# Antibody Fv variants against a Bradyrhizobium antidote protein

A helical glutamate, cupped by the backbone of an antibody loop, distinguished the modelled site on the target, a putative addiction module antidote protein from Bradyrhizobium. Nothing was measured: the structures were predicted, and every effect on binding was judged by computation from the modelled interface.

Target sequence: MTKADRPVTPAQLANHLNSAFASAEPHVISQAIGKALGEFNISEMARETGLARQSIYRAFQTQTQLPNFTTVLTVLTAMGLQFKVTPKRRPSKKSNPASGLA

Starting Fv: VH: EVQLVESGGGLVKPGGSLRLSCAASGFTISDGFMHWVRQTPEKRLEWVATITARLGRTYFPDSVKGRFTISRDNAKNSLYLQMNSLRAEDTAVYYCARTGFSEGFPSGHGMDVWGQGTTVTVSS VL: DIVMTQTPLSLSVTPGQPASISCKSSQRLGGYGFPSDLNWYLQKPGQSPQLLIYYASKRASGVPDRFSGSGSGTDFTLKISRVEAEDVGVYYCMQNEKHPITFGGGTKVEIK

Structure prediction before any mutation:
Amino acid sequence: MTKADRPVTPAQLANHLNSAFASAEPHVISQAIGKALGEFNISEMARETGLARQSIYRAFQTQTQLPNFTTVLTVLTAMGLQFKVTPKRRPSKKSNPASGLA
Amino acid sequence: EVQLVESGGGLVKPGGSLRLSCAASGFTISDGFMHWVRQTPEKRLEWVATITARLGRTYFPDSVKGRFTISRDNAKNSLYLQMNSLRAEDTAVYYCARTGFSEGFPSGHGMDVWGQGTTVTVSS
Amino acid sequence: DIVMTQTPLSLSVTPGQPASISCKSSQRLGGYGFPSDLNWYLQKPGQSPQLLIYYASKRASGVPDRFSGSGSGTDFTLKISRVEAEDVGVYYCMQNEKHPITFGGGTKVEIK
Repeated sequence: MTKADRPVTPAQLANHLNSAFASAEPHVISQAIGKALGEFNISEMARETGLARQSIYRAFQTQTQLPNFTTVLTVLTAMGLQFKVTPKRRPSKKSNPASGLA
Repeated sequence: EVQLVESGGGLVKPGGSLRLSCAASGFTISDGFMHWVRQTPEKRLEWVATITARLGRTYFPDSVKGRFTISRDNAKNSLYLQMNSLRAEDTAVYYCARTGFSEGFPSGHGMDVWGQGTTVTVSS
Repeated sequence: DIVMTQTPLSLSVTPGQPASISCKSSQRLGGYGFPSDLNWYLQKPGQSPQLLIYYASKRASGVPDRFSGSGSGTDFTLKISRVEAEDVGVYYCMQNEKHPITFGGGTKVEIK
């Protein structure tokens, strides 16, 4: 008997989506949301968001039509997630071989 | 322990109003879908109302739409059913129930917690 | 509305023998690669309903493995491999795929 797969955690879900958002490519982001939707009951997601099941399918499973921002925001909120905007991290500088003391 | 406890049932005349309460303990009420389901004297189960987890959308069957409202008070961790314009066919045992979820996801594992029920009788 | 039809209406079973309950939906459940959102509940005498099976075939936490669900599309079955005295009650199927959420009419299981 095979072990049951471990459940996806909210942190793992957030990491998956953050990686997609880092690409800044709308189709990559929609595809990642579509993959994440596999962890949810689609009928309940439709009820939570007020979207038709077919609209969720077209936007996120087949990507035949990119969703508007309101749709993306509503679906992420229904997943228990929120947006956070952070500056890009600057590259690390080389270590300084000398230090001054006062 | 996870628990749901209904209260507020009683005898009411047709056309009257009644407010049912459901106190939740052991989980946060807004983390899952919450439902009211009633059981008629003939033992048939009928879905009555749903409030969704995150966004709080509400849904009703046509038989009660416009007469019943569902709400929750997150500070009291409680669910409510306001029933107006009551009819004889609303006579039932009313249960609150939650949709089961795994480890931080409000998703589709069936109604895994039910309260004990509260009886509503609509009679002249 | 999706009508859920259960058969039989009642069932008398000798202890230790199998039992089988059918639930048929008036419309297909499942699609787009997702499982059928079909649940089974047991209501023991004097108790509220308790969840047995979700997604047609997955046992809820704490449910003994003598209970199994199967089916897809419009035809669903609950089986009890060896009925015990504690399994007495009314069994209901329910679909959560489309609003309104609808239940079957129930199947009463008794020990004879």

Numbering ran sequentially along each chain and followed no antibody scheme. Binder residues are marked VH or VL, and unmarked residues belong to the target. At the start, CDR-H2 held that glutamate, Glu48, while CDR-L3 met Glu44, Arg47 and Arg53. Each mutant was built on and compared with the working design, the best one up to that point.

## CDR-H3 and the surface around Glu44

The first mutant, VH T99S + VL N96T, altered a threonine resting against Glu44 and an asparagine hydrogen-bonded to Glu44 and Arg47. Computed binding fell sharply, and the starting design was retained. No reliable pose emerged, and this mutant alone could not separate the two substitutions.

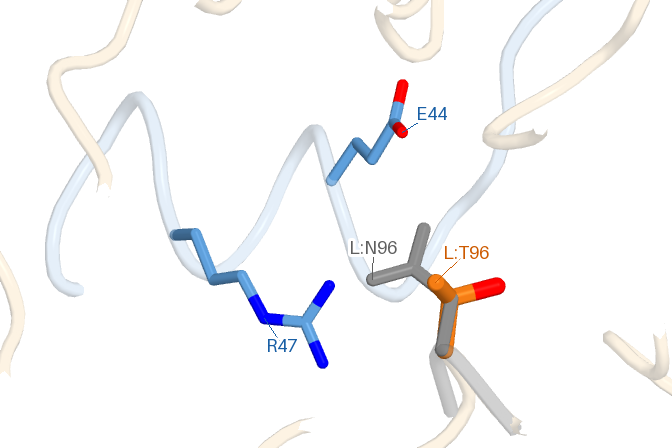
VL N96T is overlaid on the earlier pose beside Glu44 and Arg47, with the old side chain gray, the new one orange and target residues blue. These views use one predicted model apiece and draw its polar contacts as dashes; the text follows the consensus of the predictions, so the two can differ.

VH G108Y replaced a glycine that only grazed Asn41 and Glu44. The result was a large drop in computed binding, with no dependable model of the complex. There was probably too little room for a tyrosine ring, or the loop needed glycine's flexibility.

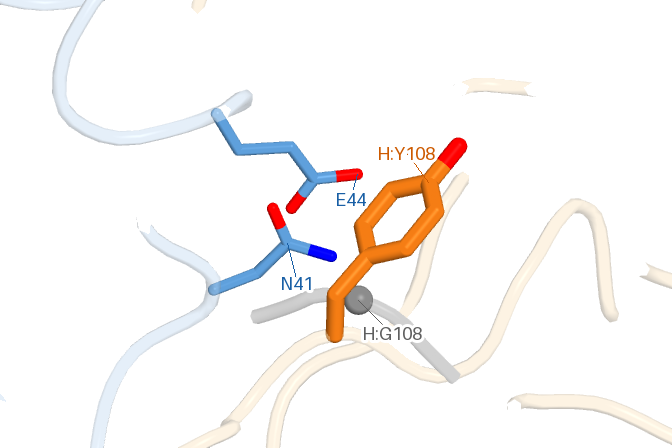
VH G108Y is overlaid on the earlier pose near Asn41 and Glu44.

VH F105Q removed a ring lying against Thr9, Pro10, Leu13 and Phe40. Computed binding held about level, and the substitution was not kept. The glutamine met Pro7, while VH Pro106 and VL Tyr55 picked up Phe40 and CDR-H2 lost some contacts. These shifts may have offset one another.

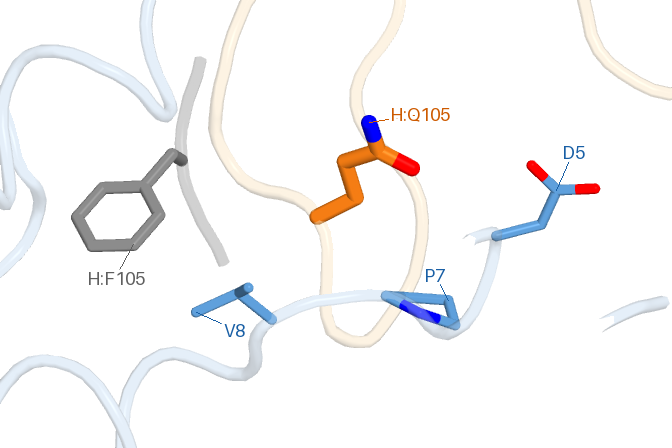
VH F105Q is shown near Asp5, Pro7 and Val8, with the old binder overlaid on the new pose.

VH T99S was next made alone, trimming the threonine that leaned on Glu44. Computed binding went up, and this mutant became the working design. The serine hydrogen-bonded to Glu44, and its smaller size may have eased the fit. In hindsight, VL N96T was the likely cause of the first mutant's loss.

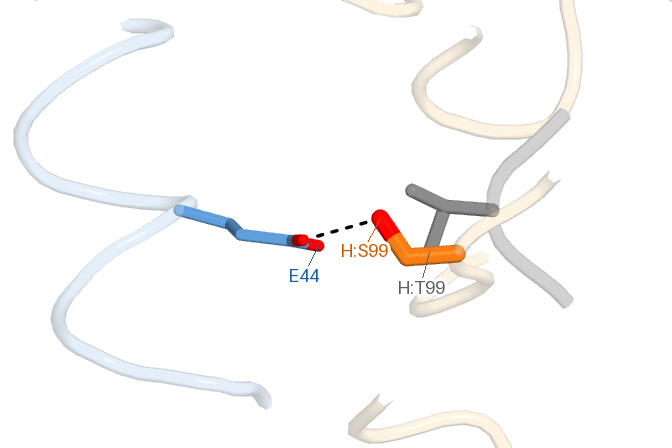
VH T99S is shown beside Glu44.

## The loops flanking Arg47

VH R57H + VL N96I changed an arginine that hydrogen-bonded to the backbone of Glu48 and Thr49, along with the asparagine bridging Glu44 and Arg47. Computed binding dropped steeply, and the binder could not be placed with confidence. Isoleucine has no side-chain hydrogen-bonding group and histidine lacks arginine's reach, so either could have been responsible.

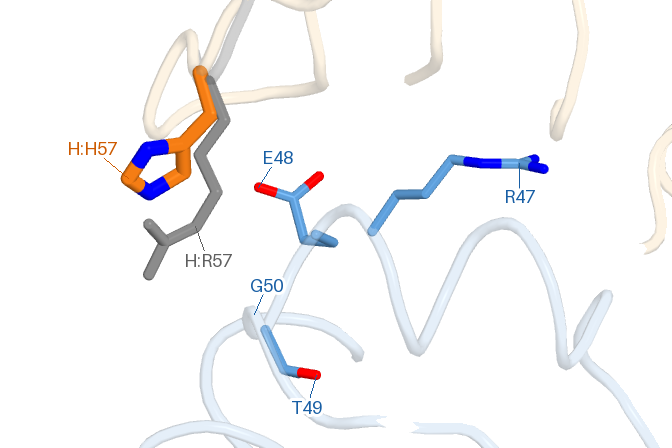
VH R57H is overlaid on the earlier pose near Arg47, Glu48, Thr49 and Gly50.

In VH P106S + VL N96D + VL E97H, the proline had touched Pro7 and Glu39, the asparagine had bonded to Glu44 and Arg47, and the glutamate had formed a salt bridge with Arg53. Computed binding was much lower. VL Asp96 paired with Arg47 but brought negative charge close to Glu44, and the other new residues made only faint contact. Repulsion and the lost Arg53 bridge were both plausible costs.

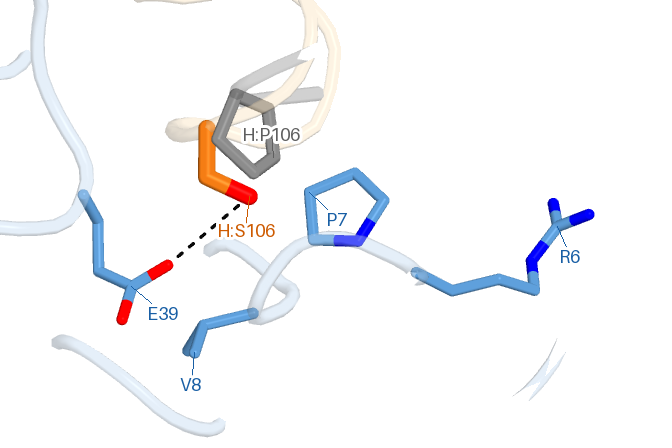
VH P106S is shown with Arg6, Pro7, Val8 and Glu39.

VH Y59M + VH S99Y + VL G30R replaced a tyrosine bonded to the Arg47 backbone, the serine bonded to Glu44 and a glycine at the edge of Arg53. Computed binding went down. The methionine stayed against Arg47 without the hydrogen bond, and the arginine found no lasting partner. VH Tyr99 bonded to Asn41 and touched Glu44, but VH Thr52 lost its packing against Arg47 and Glu48, possibly through crowding.

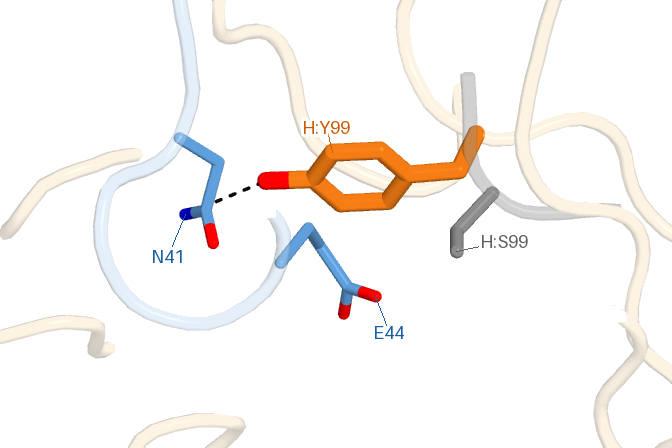
VH S99Y is shown with Asn41 and Glu44.

VH S99R + VH F101H + VH G104E changed the same serine at Glu44 and two residues without persistent target contacts. A large fall in computed binding followed, leaving no trustworthy pose. Bulk at VH position 99 was again a suspect, though its effect was not isolated.

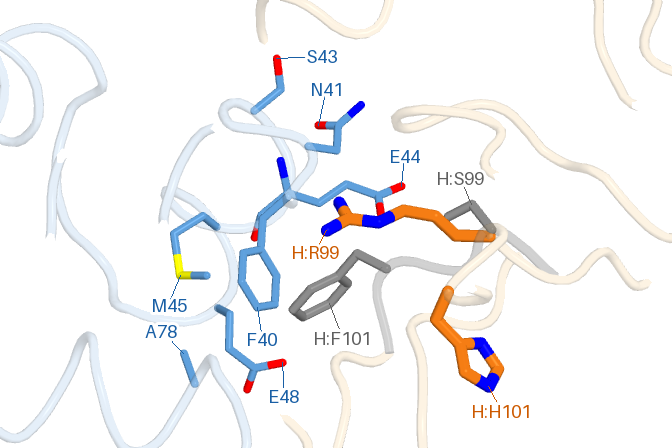
VH S99R + VH F101H is overlaid on the earlier pose near Phe40, Asn41, Glu44, Met45 and Glu48.

## The Glu48 cradle and neighbouring loops

VH L55T + VL F34V shortened a leucine that held Glu48 through its backbone and side chain, and a phenylalanine spanning Ile42, Arg53, Tyr57 and Gln61. Computed binding declined. The threonine added hydrogen bonds to Glu48, but the valine no longer reached Ile42 or Gln61. The lost nonpolar packing may have outweighed the polar gains.

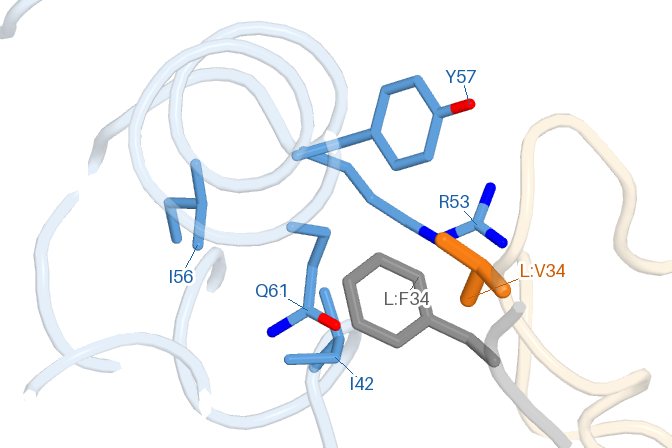
VL F34V is shown with target residues Ile42, Arg53, Ile56, Tyr57 and Gln61.

VH F33H exchanged the ring that lay across Glu44, Arg47 and Glu48. This substitution alone sent computed binding far down, and the pose became uncertain. A smaller, more polar ring probably made a poorer cover for the hydrocarbon stems of these charged side chains.

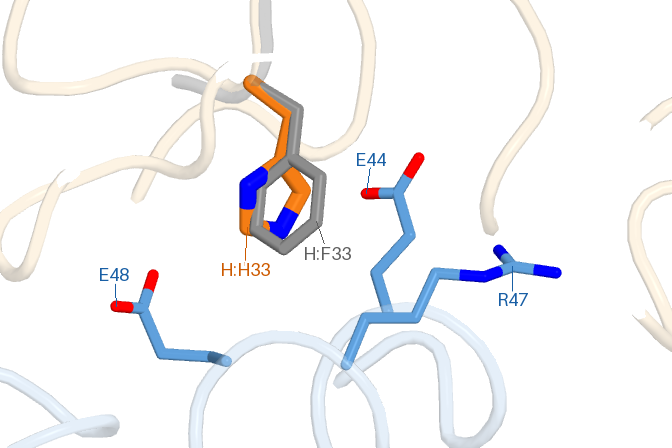
VH F33H is overlaid on the earlier pose beside Glu44, Arg47 and Glu48.

VH G56E + VH G104N replaced two glycines, the first skimming Glu48 and the second lacking a regular partner. Computed binding fell heavily, with no credible pose to inspect. The new carboxylate may have repelled Glu48, or either loop may have needed a backbone shape favored by glycine.

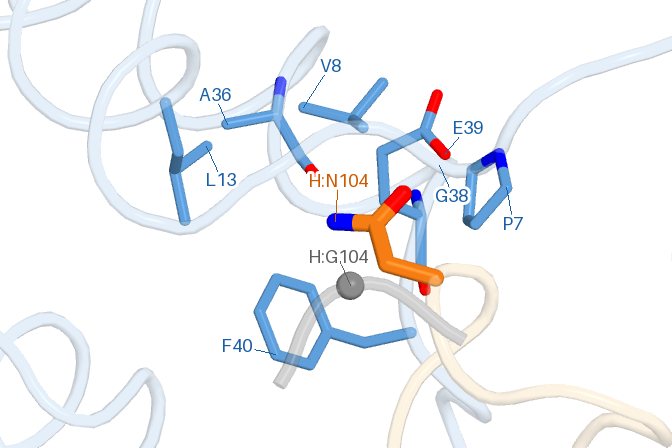
VH G104N is overlaid on the earlier pose near Pro7, Val8, Leu13, Glu39 and Phe40.

VH L55T + VL G30D + VL P35E altered the leucine on Glu48 and two residues that brushed Arg53. Computed binding went down markedly, and the new contacts could not be established. Although acids might suit Arg53, removing a glycine and a proline could have reshaped CDR-L1. A cost from the threonine also remained possible.

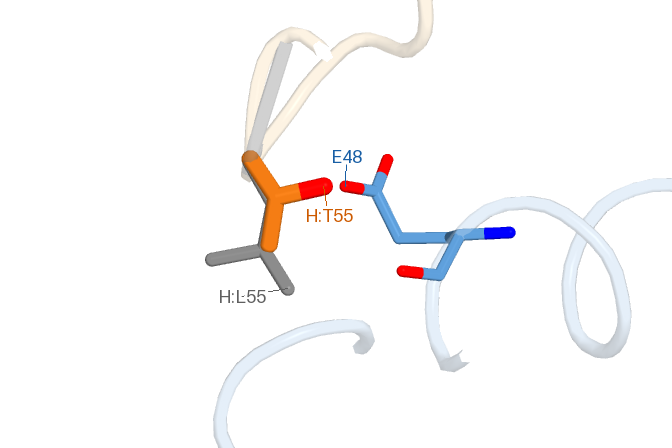
VH L55T is overlaid on the earlier pose beside Glu48.

VH R57Y + VL Y55N replaced the arginine bonded to the backbone of Glu48 and Thr49, and a tyrosine resting on Asn41. The pair greatly lowered computed binding and gave no settled pose. Both mutants lacking VH Arg57 had thus fared badly, which suggested a role for its long hydrogen-bonding side chain without proving it.

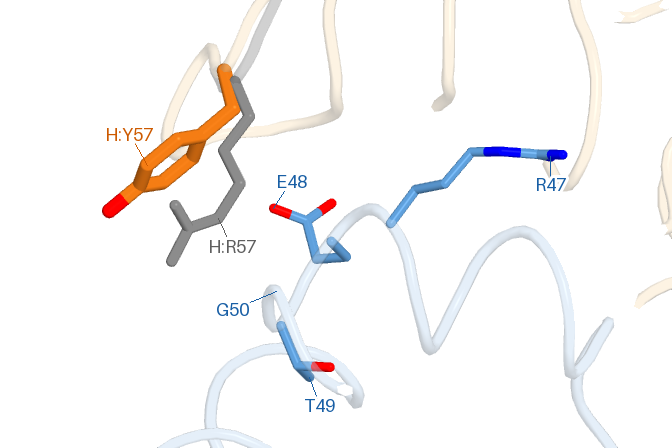
VH R57Y is overlaid on the earlier pose near Arg47, Glu48, Thr49 and Gly50.

VH F101P changed a CDR-H3 residue with no sustained target contact. Computed binding plunged, and no reliable complex was predicted. Direct contacts did not explain this, but proline may have distorted the loop, or the ring may have supported it internally.

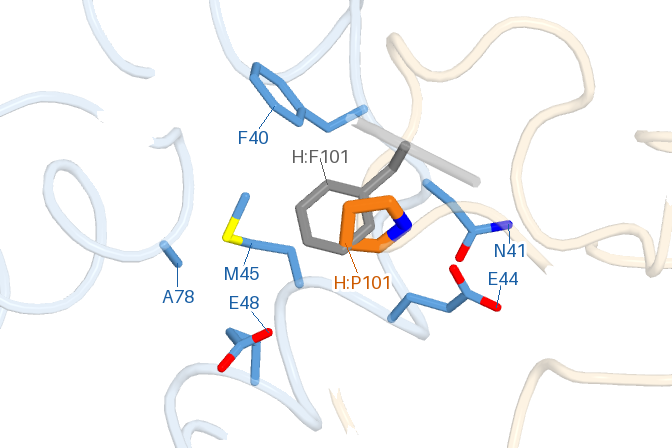
VH F101P is overlaid on the earlier pose near Phe40, Glu44, Met45, Glu48 and Ala78.

## The light-chain face and adjoining VH positions

VH L55M + VL G31D, built on a working design that still carried only VH T99S, changed the leucine on Glu48 and a glycine scarcely in contact with Arg53. Computed binding rose, and both substitutions were carried forward. The methionine kept the Glu48 contacts and reached Thr77, while the aspartate formed a salt bridge with Arg53. Either the added packing or the charge pairing could have accounted for the gain.

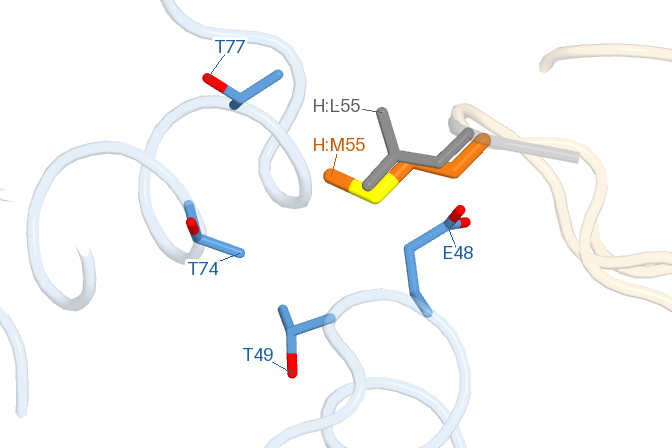
VH L55M is shown with Glu48, Thr49, Thr74 and Thr77.

VH S99G + VL Y55R + VL H99D replaced the serine bonded to Glu44, a tyrosine now bonded to the backbone of Phe40 and Ile42, and a histidine bonded to Arg47. Computed binding went up, making this the working design. The aspartate formed a salt bridge with Arg47, which VL Ile101 now also touched, while neither the glycine nor the new arginine held a steady contact. The salt bridge was a plausible source of the gain, although no substitution was tested separately.

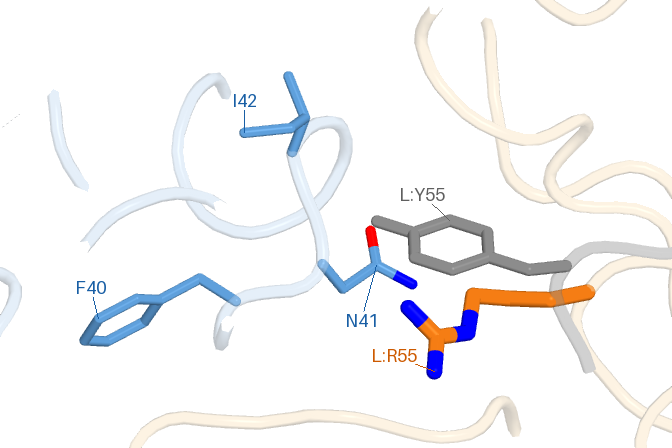
VL Y55R is shown with Phe40, Asn41 and Ile42.

## The interface as a whole

This last mutant was the best overall and differed from the start by VH L55M + VH T99G + VL G31D + VL Y55R + VL H99D. Its computed binding was far above that of the starting design, and its interface was predicted with moderate confidence.

Final Fv: VH: EVQLVESGGGLVKPGGSLRLSCAASGFTISDGFMHWVRQTPEKRLEWVATITARMGRTYFPDSVKGRFTISRDNAKNSLYLQMNSLRAEDTAVYYCARGGFSEGFPSGHGMDVWGQGTTVTVSS VL: DIVMTQTPLSLSVTPGQPASISCKSSQRLGDYGFPSDLNWYLQKPGQSPQLLIYRASKRASGVPDRFSGSGSGTDFTLKISRVEAEDVGVYYCMQNEKDPITFGGGTKVEIK

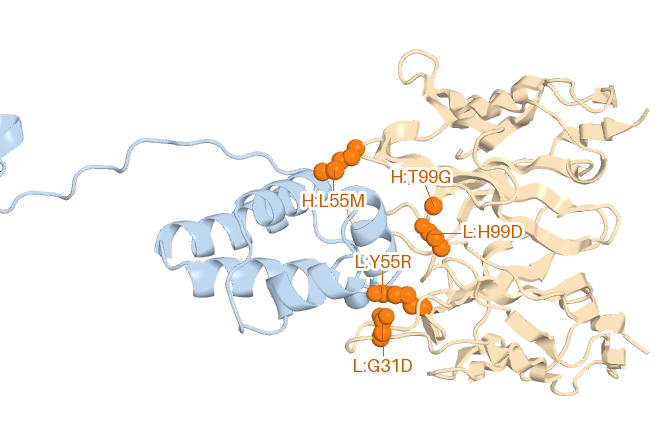
The final complex is shown with the target pale blue, the binder pale orange and the side chains that differ from the start as orange spheres.

The predictions favored a binder centred on Glu44, Arg47 and Glu48. VH Thr52 and the backbone of VH residues 53 to 55 hydrogen-bonded to Glu48, VH Arg57 and VH Tyr59 bonded to the nearby target backbone, and the nonpolar ring of VH Phe33 covered all three charged residues. A neutral amide at VL position 96 appeared to suit the gap between the opposite charges of Glu44 and Arg47.

Around this core, the best designs placed acidic side chains at VL positions 31 and 97 for Arg53 and at VL position 99 for Arg47. They also had a small residue at VH position 99, a long nonpolar one at VH position 55 and an aromatic ring at VL position 34. Single substitutions argued against histidine at VH position 33, proline at VH position 101 and tyrosine at VH position 108. Combined substitutions argued, less directly, against bulk at VH position 99 and against replacing VL Asn96 or VH Arg57.